Side-chain swaps in a minibinder against a Youngiibacter transcription activator

The target is a transcription activator, effector binding protein, from Youngiibacter, or possibly one domain of it.

Target sequence: MAEISLKEIEEFPVLMIRRRTSLSGLKEAIGDGFMKIANYLEYLGESPGGAPYVAYYNNEMDDLDIEIGFPVVSPLPGQGTIHSSKVKAFTAVECLYKGPYSKFSEIYGEMMKWMEYHDLSPAGAYYETYLNSPGEIPESELLTLIRISVK

Starting sequence of the 64-residue minibinder: MSLMEMLEELKEAIKNGDDNVEELFEELWEAIKREIEEDDDAPAYTAEMIEVMKLYFKYKKEKQ

Backbone model:
């Protein structure tokens, strides 16, 4: 069961790739970004500080502005397209969803209803954190943390 | 009709103040839902859901 709540998210350090992509290129861009950062962390002998995420910013459907990243425990140096950065503190409507990705539209729909009821509106950043991996576990056991920045 | 074509139809209906705007929101959301259910790689559809959310909240605010 998904629980929707309002949270204050404190700033945290990341390694990330910020890039533009078309809608048709989005899946490949995300996978490539995750792989590059995971390989770089392994090269450094470091573990990620948390699960990988994608952030969606103000986007045109043919020119999406995304951030692909991993939290880190302490700041690490960047390399090439991988940048040492931070996710600044923000207020979010948050949902920890357990279940198949095929039901995302239902979860986002419930979050929209919740936000409307509480007189909240999107502030321009949308985060999905993939707490475990598809392909190795049943879809019913997937965990996705969804955060919508609000104002 | 593709999701992009439906999105453009919705944007035009909002601009023109058409009576069917809310119906078009529902139709587009249902079309996205069907695409996600047919394609187990739902993260590829987050961008479409976000665009509909942005339009919805803008539309509701302007209608107040």
């Amino acid at each position: 069961m998904a629980e929707i709540s309002l949270k204050e998210i404190e700033e945290f350090p990341v390694l990330m790739i910020r890039r533009r992509t078309s809608l048709s290129g989005l899946k490949e861009a995300i996978g490539d970004g995750f792989m590059k950062i995971a390989n770089y962390l392994e090269y450094l002998g470091e573990s990620p500080g948390g699960a990988p995420y994608v952030a969606y910013y103000n986007n045109e459907m043919d020119d999406l502005d995304i951030e692909i990243g991993f939290p880190v425990v302490s700041p690490l140096p960047g390399q090439g397209t991988i940048h040492s950065s931070k996710v600044k503190a923000f207020t979010a409507v948050e949902c920890l969803y357990k279940g198949p990705y095929s039901k995302f539209s239902e979860i986002y729909g419930e979050m929209m209803k919740w936000m409307e009821y509480h007189d909240l509106s999107p502030a321009g950043a949308y985060y999905e954190t993939y707490l475990n991996s598809p392909g190795e576990i049943p879809e019913s056991e997937l965990l996705t943390l969804i955060r919508i920045s609000v104002k | 009709m593709s999701l992009m074509e439906m999105l453009e139809e919705l944007k035009e209906a909002i601009k023109n103040g058409d009576d069917n705007v809310e119906e078009l929101f529902e139709e587009l959301w249902e079309a996205i839902k069907r695409e996600i259910e047919e394609d187990d790689d739902a993260p590829a559809y987050t961008a479409e859901m976000i665009e509909v959310m942005k339009l919805y909240f803008k539309y509701k605010k302007e209608k107040q």

Every structure and every effect on binding described here is a computer prediction, not a measurement.

The first trial swaps Ile50 to Gln in the binder's third helix and is predicted to destabilize the complex greatly. Ile50 lies against the target's Tyr56 and Tyr126, whereas the variant cannot be placed reliably on the target. A polar amide replaces a hydrocarbon, but without a dependable structure the cause remains open. The starting design stays as the template, the best design so far.

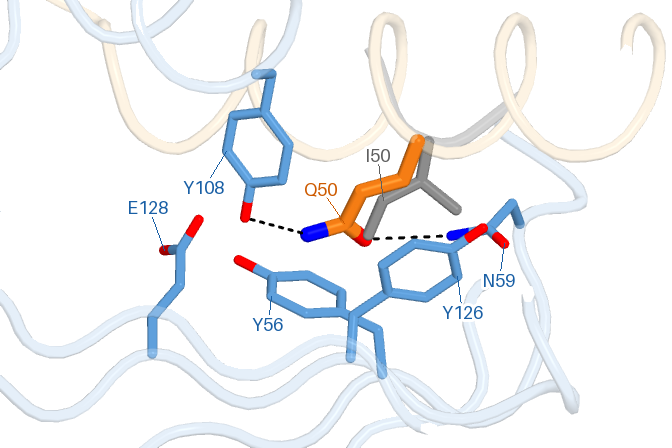
Binder Ile50 to Gln, with the old side chain in gray, the new one in orange, and target residues including Tyr56 and Tyr126 in blue. Throughout, dashed lines are the polar contacts of just the one model drawn; a bond that most other predictions lack is treated as absent in the text.

Swapping Asp40 to Arg, in a binder loop, is inferior by the score. Asp40 sits near the target's like-charged Glu139, so reversing its charge might seem helpful. The model finds no trustworthy arrangement for the variant, however, and offers no evidence of a new salt bridge.

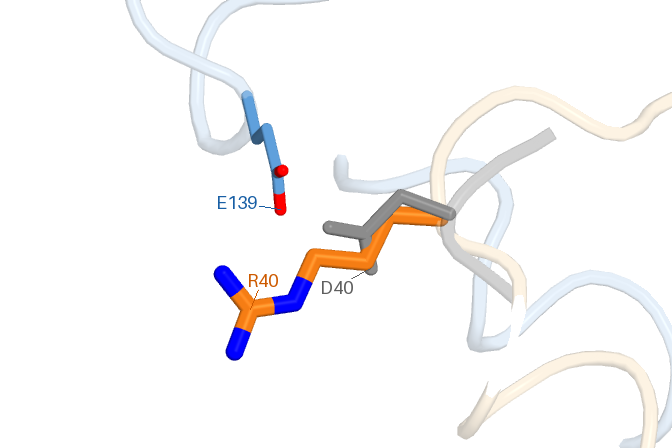
Binder Asp40 to Arg, shown with target Glu139.

With Ala47 to Val, in the third helix, the binder is predicted to bind more tightly. Alanine reaches only the target's Leu64, while valine also meets Leu23, Tyr56 and Met61, probably filling a hydrophobic hollow more completely. Elsewhere, binder Glu51 gains a hydrogen bond to target Asn59, and the salt bridges from binder Lys33 and Asp41 to target Glu106 and Lys27, respectively, are lost. Val47 enters the template.

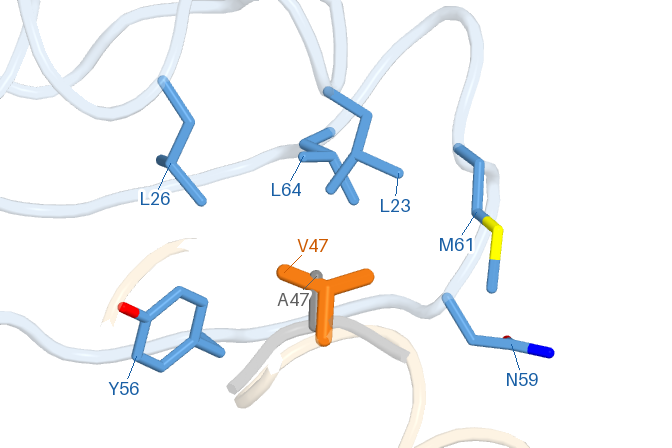
Binder Ala47 to Val among target Leu23, Tyr56, Met61 and Leu64.

Leu7 to Ile, in the binder's first helix, leaves the score essentially unchanged. Either isomer only grazes the target's Met61, so the position of the branch probably matters little to the interface. The template keeps leucine.

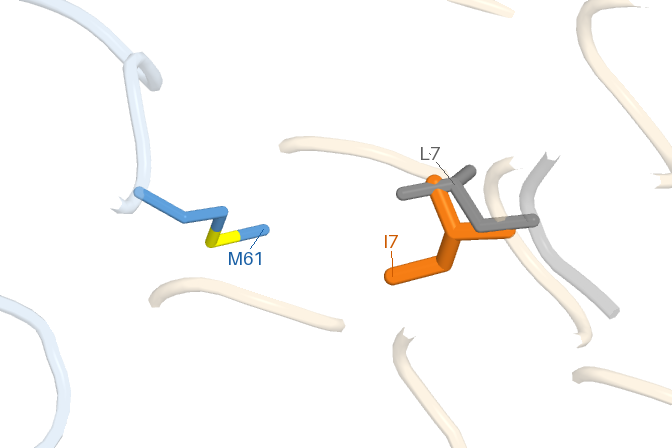
Binder Leu7 to Ile, shown with target Met61.

The next trial, Lys33 to Pro in the second helix, is predicted to destabilize the complex. Both residues touch the target's Ser105, although binder Lys54 loses contact with target Tyr126. Proline lacks a backbone amide hydrogen and tends to distort helices, which may explain the cost.

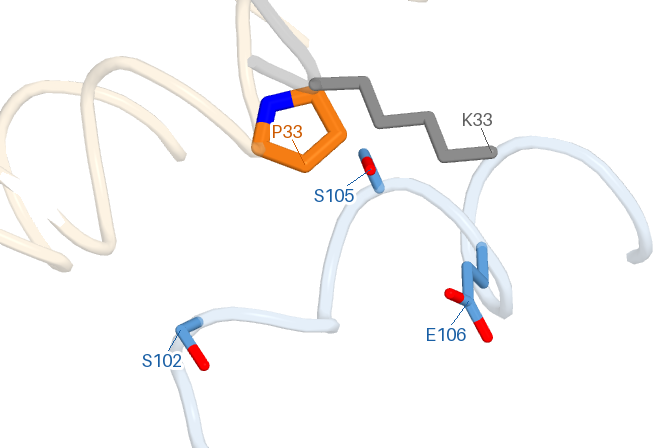
Binder Lys33 to Pro beside target Ser102, Ser105 and Glu106.

Ile50 to Gln, now made on the template carrying Val47, is far superior by the score. Glutamine rests against the target's Tyr56 and Tyr126 just as isoleucine does, and binder Glu51 and Lys54 lose their hydrogen bonds to target Asn59, so the contacts do not account for the gain. Only Val47 distinguishes this variant from that of the first trial. Its fuller packing may steady the helix enough to accommodate a polar neighbor one turn away. Gln50 is carried forward.

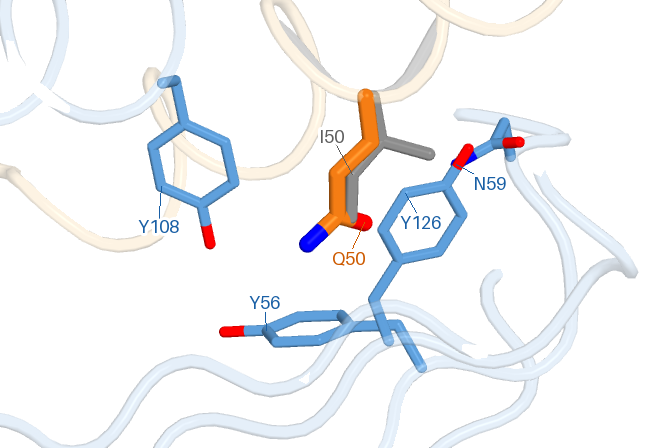
Binder Ile50 to Gln with target Tyr56, Asn59, Tyr108 and Tyr126.

When Ile36 is swapped to Val in the second helix, the binder is predicted to bind much more weakly. Valine retains the contact with the target's Ser102, and binder Gln50 even gains a hydrogen bond to target Asn59. The shorter side chain may fill its space less well, but the contacts leave so large a penalty unexplained.

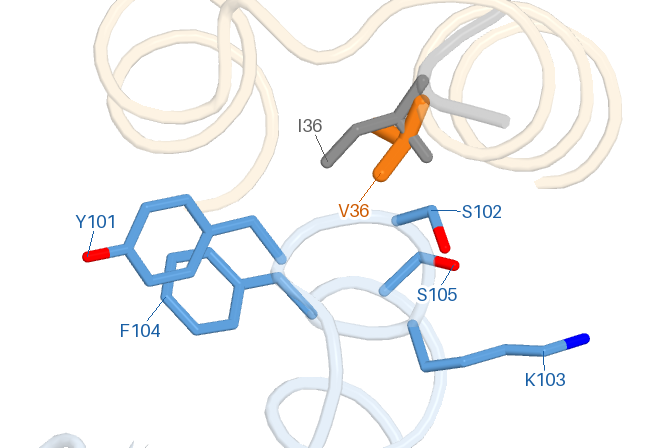
Binder Ile36 to Val beside the target segment from Tyr101 to Ser105.

Glu37 to Thr, the adjacent swap, is far inferior by the score. Glu37 forms a salt bridge with the target's Lys103 while lying near the like-charged Glu106, and the threonine variant has no dependable modelled position. Threonine is short, uncharged and less suited to a helix, so losing the bridge plausibly outweighs any relief from repulsion.

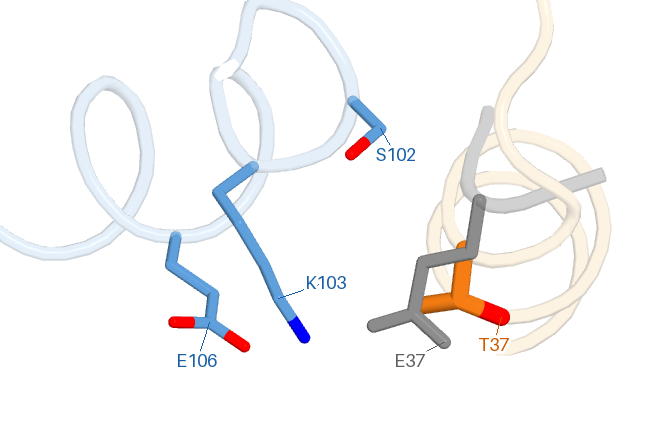
Binder Glu37 to Thr with target Ser102, Lys103 and Glu106.

A large destabilization of the complex is predicted for Thr46 to Ile, in the third helix. Thr46 lies against the target's Tyr56 and donates a hydrogen bond to its Glu128. The variant cannot be docked with any certainty, perhaps because isoleucine puts a bulkier hydrocarbon beside a carboxylate that needs a polar partner.

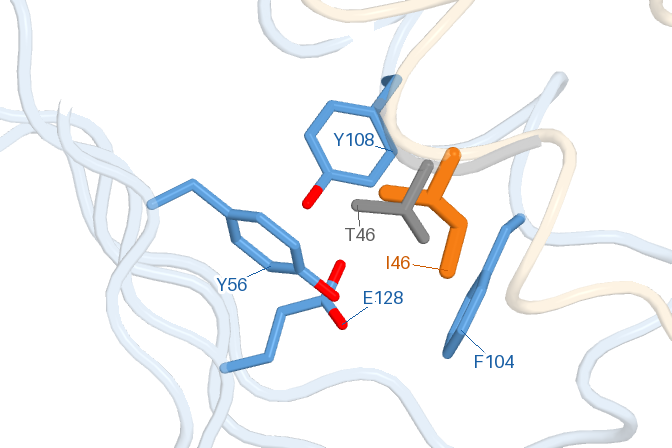
Binder Thr46 to Ile with target Tyr56, Phe104, Tyr108 and Glu128.

Pro43 to Gln, near the start of the same helix, gives a binder predicted to bind more weakly. The proline ring nestles against the target's Leu26 and Ile30, and glutamine gives up these contacts for a hydrogen bond to target Tyr130. That bond apparently does not repay the loss of a rigid, nonpolar fit.

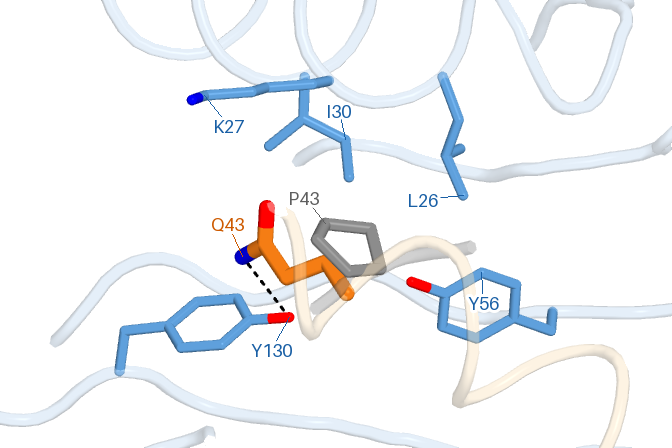
Binder Pro43 to Gln with target Leu26, Ile30 and Tyr130.

Swapping Glu48 to Phe, also in the third helix, is predicted to stabilize the complex greatly. The target partners remain Leu23 and Met61, but these nonpolar side chains now meet an aromatic ring. The likely benefit is that hydrophobic surface is covered without the cost of drawing a carboxylate out of water. Binder Gln50 also gains a hydrogen bond to target Asn59. Phe48 joins the template.

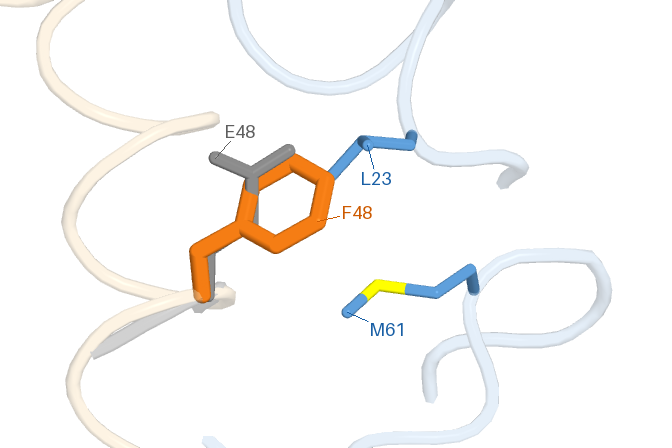
Binder Glu48 to Phe beside target Leu23 and Met61.

Thr46 to Ser makes no appreciable difference to the score. Serine loses the packing against the target's Tyr56 but keeps the hydrogen bond to Glu128, while binder Gln50 gains one to target Tyr108. Taken with the isoleucine trial, this suggests that the hydroxyl matters more than the methyl group. The template retains threonine.

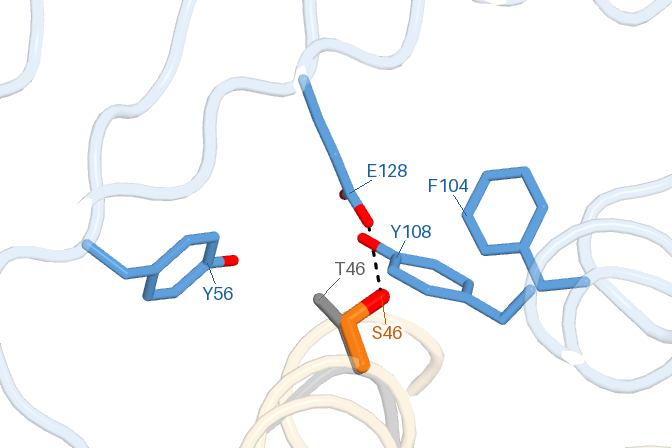
Binder Thr46 to Ser with target Tyr56, Phe104, Tyr108 and Glu128.

With Glu51 to Trp, in the third helix, the binder is predicted to bind far more weakly. Tryptophan touches the target's Asn59 and Met61, as glutamate does, but binder Gln50 loses both its hydrogen bond to Asn59 and its backbone hydrogen bond to target Tyr126. Binder Met53 also shifts from target Tyr108 to Tyr126. The large indole may push the helix out of its seat.

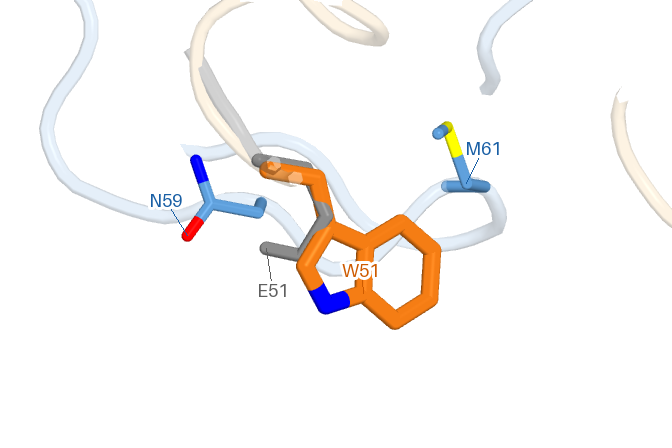
Binder Glu51 to Trp beside target Asn59 and Met61.

The trial of Met49 to Ser, in the same helix, is inferior by the score. Methionine spans the target's Phe104, Ser105 and Tyr108. Serine hydrogen-bonds to Ser105 and still touches Tyr108, but no longer reaches Phe104, and the bond from the binder's Gln50 backbone to target Tyr126 disappears. A small polar group probably leaves this aromatic patch underfilled.

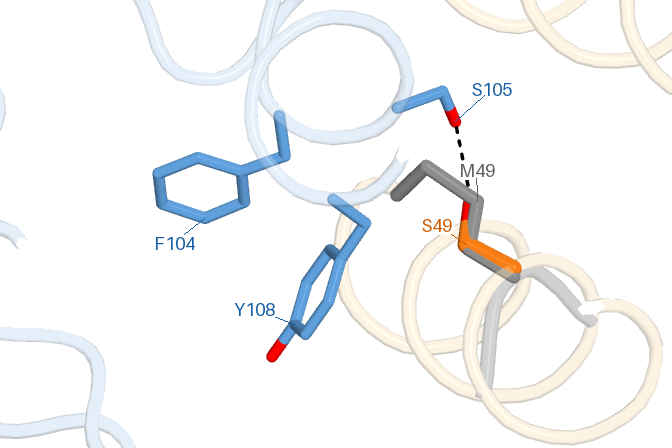
Binder Met49 to Ser with target Phe104, Ser105 and Tyr108.

Returning Val47 to Ala is predicted to destabilize the complex. Alanine holds on to the target's Met61 and Leu64 but falls short of Leu23 and Tyr56. Valine's extra bulk thus appears to remain useful with Gln50 and Phe48 in place.

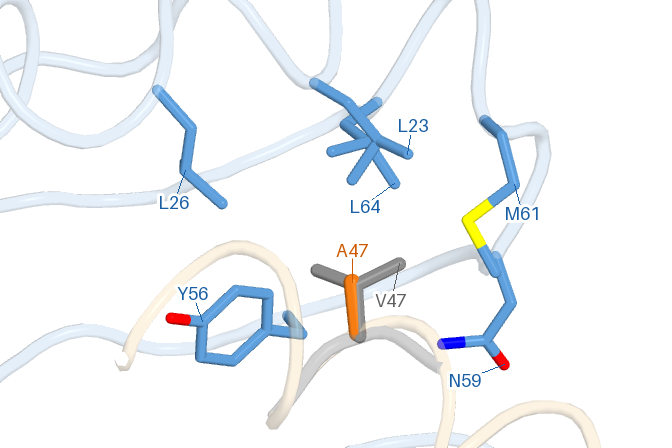
Binder Val47 to Ala among target Leu23, Tyr56, Met61 and Leu64.

Weaker binding is predicted for Met53 to Phe, farther along the third helix. Methionine sits among the target's Tyr108, Met112, Met115 and Ile148. Phenylalanine keeps these partners and adds Met111 and Pro122, yet the bond from the binder's Gln50 backbone to target Tyr126 is lost. The rigid ring may be too large for the pocket, touching more while fitting less well.

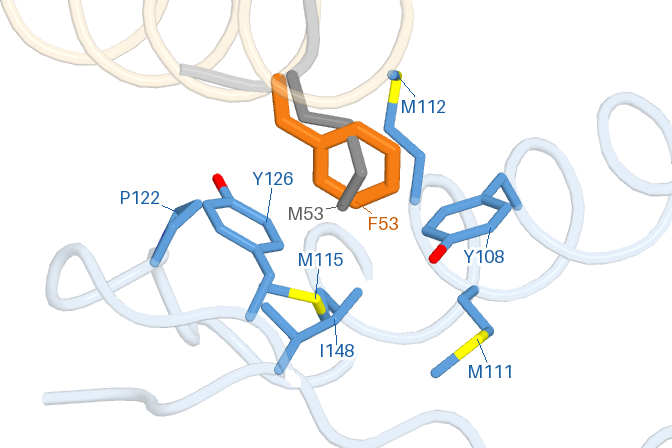
Binder Met53 to Phe with target Tyr108, Met111, Met112, Met115, Pro122 and Ile148.

Met53 to Ile is neither superior nor inferior by the score. Isoleucine stays against the target's Tyr108 and Met112 without reaching Met115 or Ile148, and binder Trp29 loses contact with Met112. The pocket seems to tolerate a shorter aliphatic residue better than an aromatic one. Methionine stays in the template.

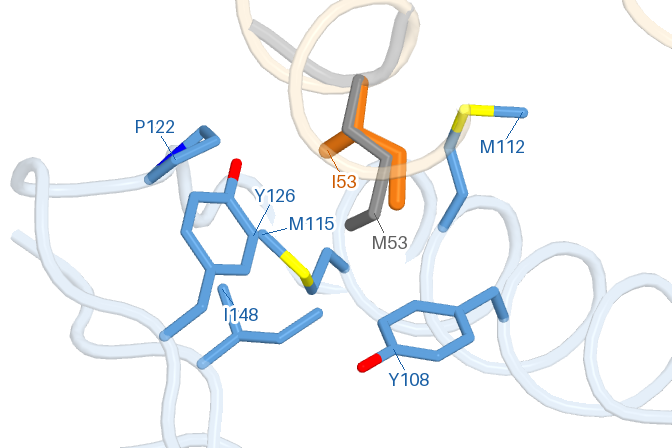
Binder Met53 to Ile with target Tyr108, Met112, Met115 and Ile148.

Swapping Met4 to Leu, in the first helix, has no clear effect on the predicted stability of the complex. Both side chains lean on the target's Met61, and their similar size and hydrophobicity presumably make them interchangeable here. The template is unchanged.

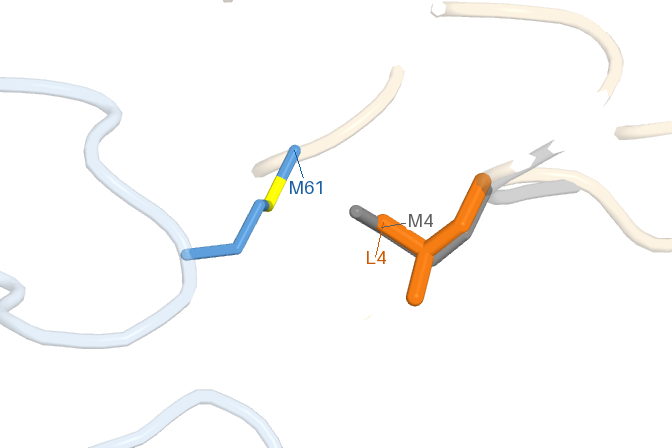
Binder Met4 to Leu beside target Met61.

Ile36 to Leu is predicted to bind about as tightly as the template. Leucine maintains the contact with the target's Ser102 and also reaches Phe104. Since leucine matches isoleucine in size and valine is smaller, volume may count for more than branching at this position. The swap is not retained.

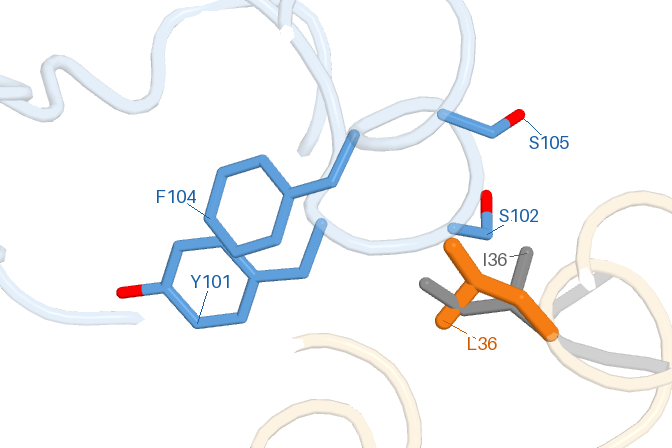
Binder Ile36 to Leu with target Tyr101, Ser102, Phe104 and Ser105.

The best design overall carries Ala47 to Val, Ile50 to Gln and Glu48 to Phe. It is far superior to the starting design by the score, and its interface is modelled with confidence.

Final sequence: MSLMEMLEELKEAIKNGDDNVEELFEELWEAIKREIEEDDDAPAYTVFMQEVMKLYFKYKKEKQ

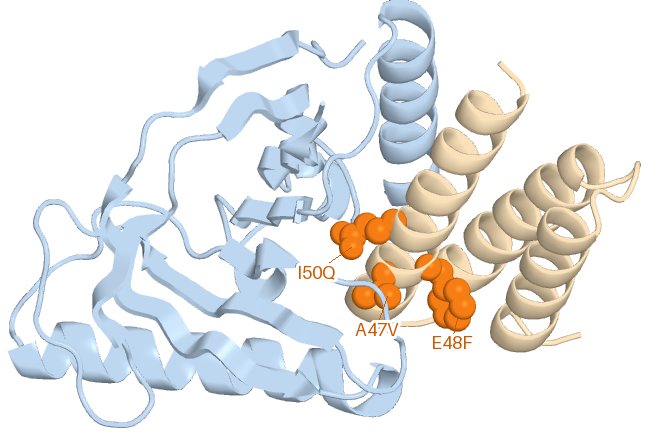
The final complex, with the target in pale blue, the binder in pale orange and the side chains that differ from the start as orange spheres.

The predictions favor a binder whose third helix lays well-fitted nonpolar side chains along the target. Valine at binder position 47 fills the hollow formed by target Leu23, Tyr56, Met61 and Leu64, and phenylalanine at 48 covers Leu23 and Met61. Binder Pro43 suits target Leu26 and Ile30, Met49 suits target Phe104 and Tyr108, and position 53 accepts methionine or isoleucine beside target Tyr108 and Met112. In the second helix, position 36 is best served by isoleucine or leucine. Binder Trp29, Tyr56 and Phe57 also gather around target Met112, although no trial tests their contribution.

Polar groups are favored where the target offers a partner: a small hydroxyl residue at binder position 46 for target Glu128, and glutamate at 37 for target Lys103. Glutamine at 50, which hydrogen-bonds to target Asn59 in the final model, is favored with Val47 present but strongly disfavored in the starting design. The predictions argue against large rings at binder positions 51 and 53, smaller side chains at 36, 47 and 49, proline at 33 and arginine at 40, and against trading the nonpolar packing at 43 or 49 for a hydrogen bond.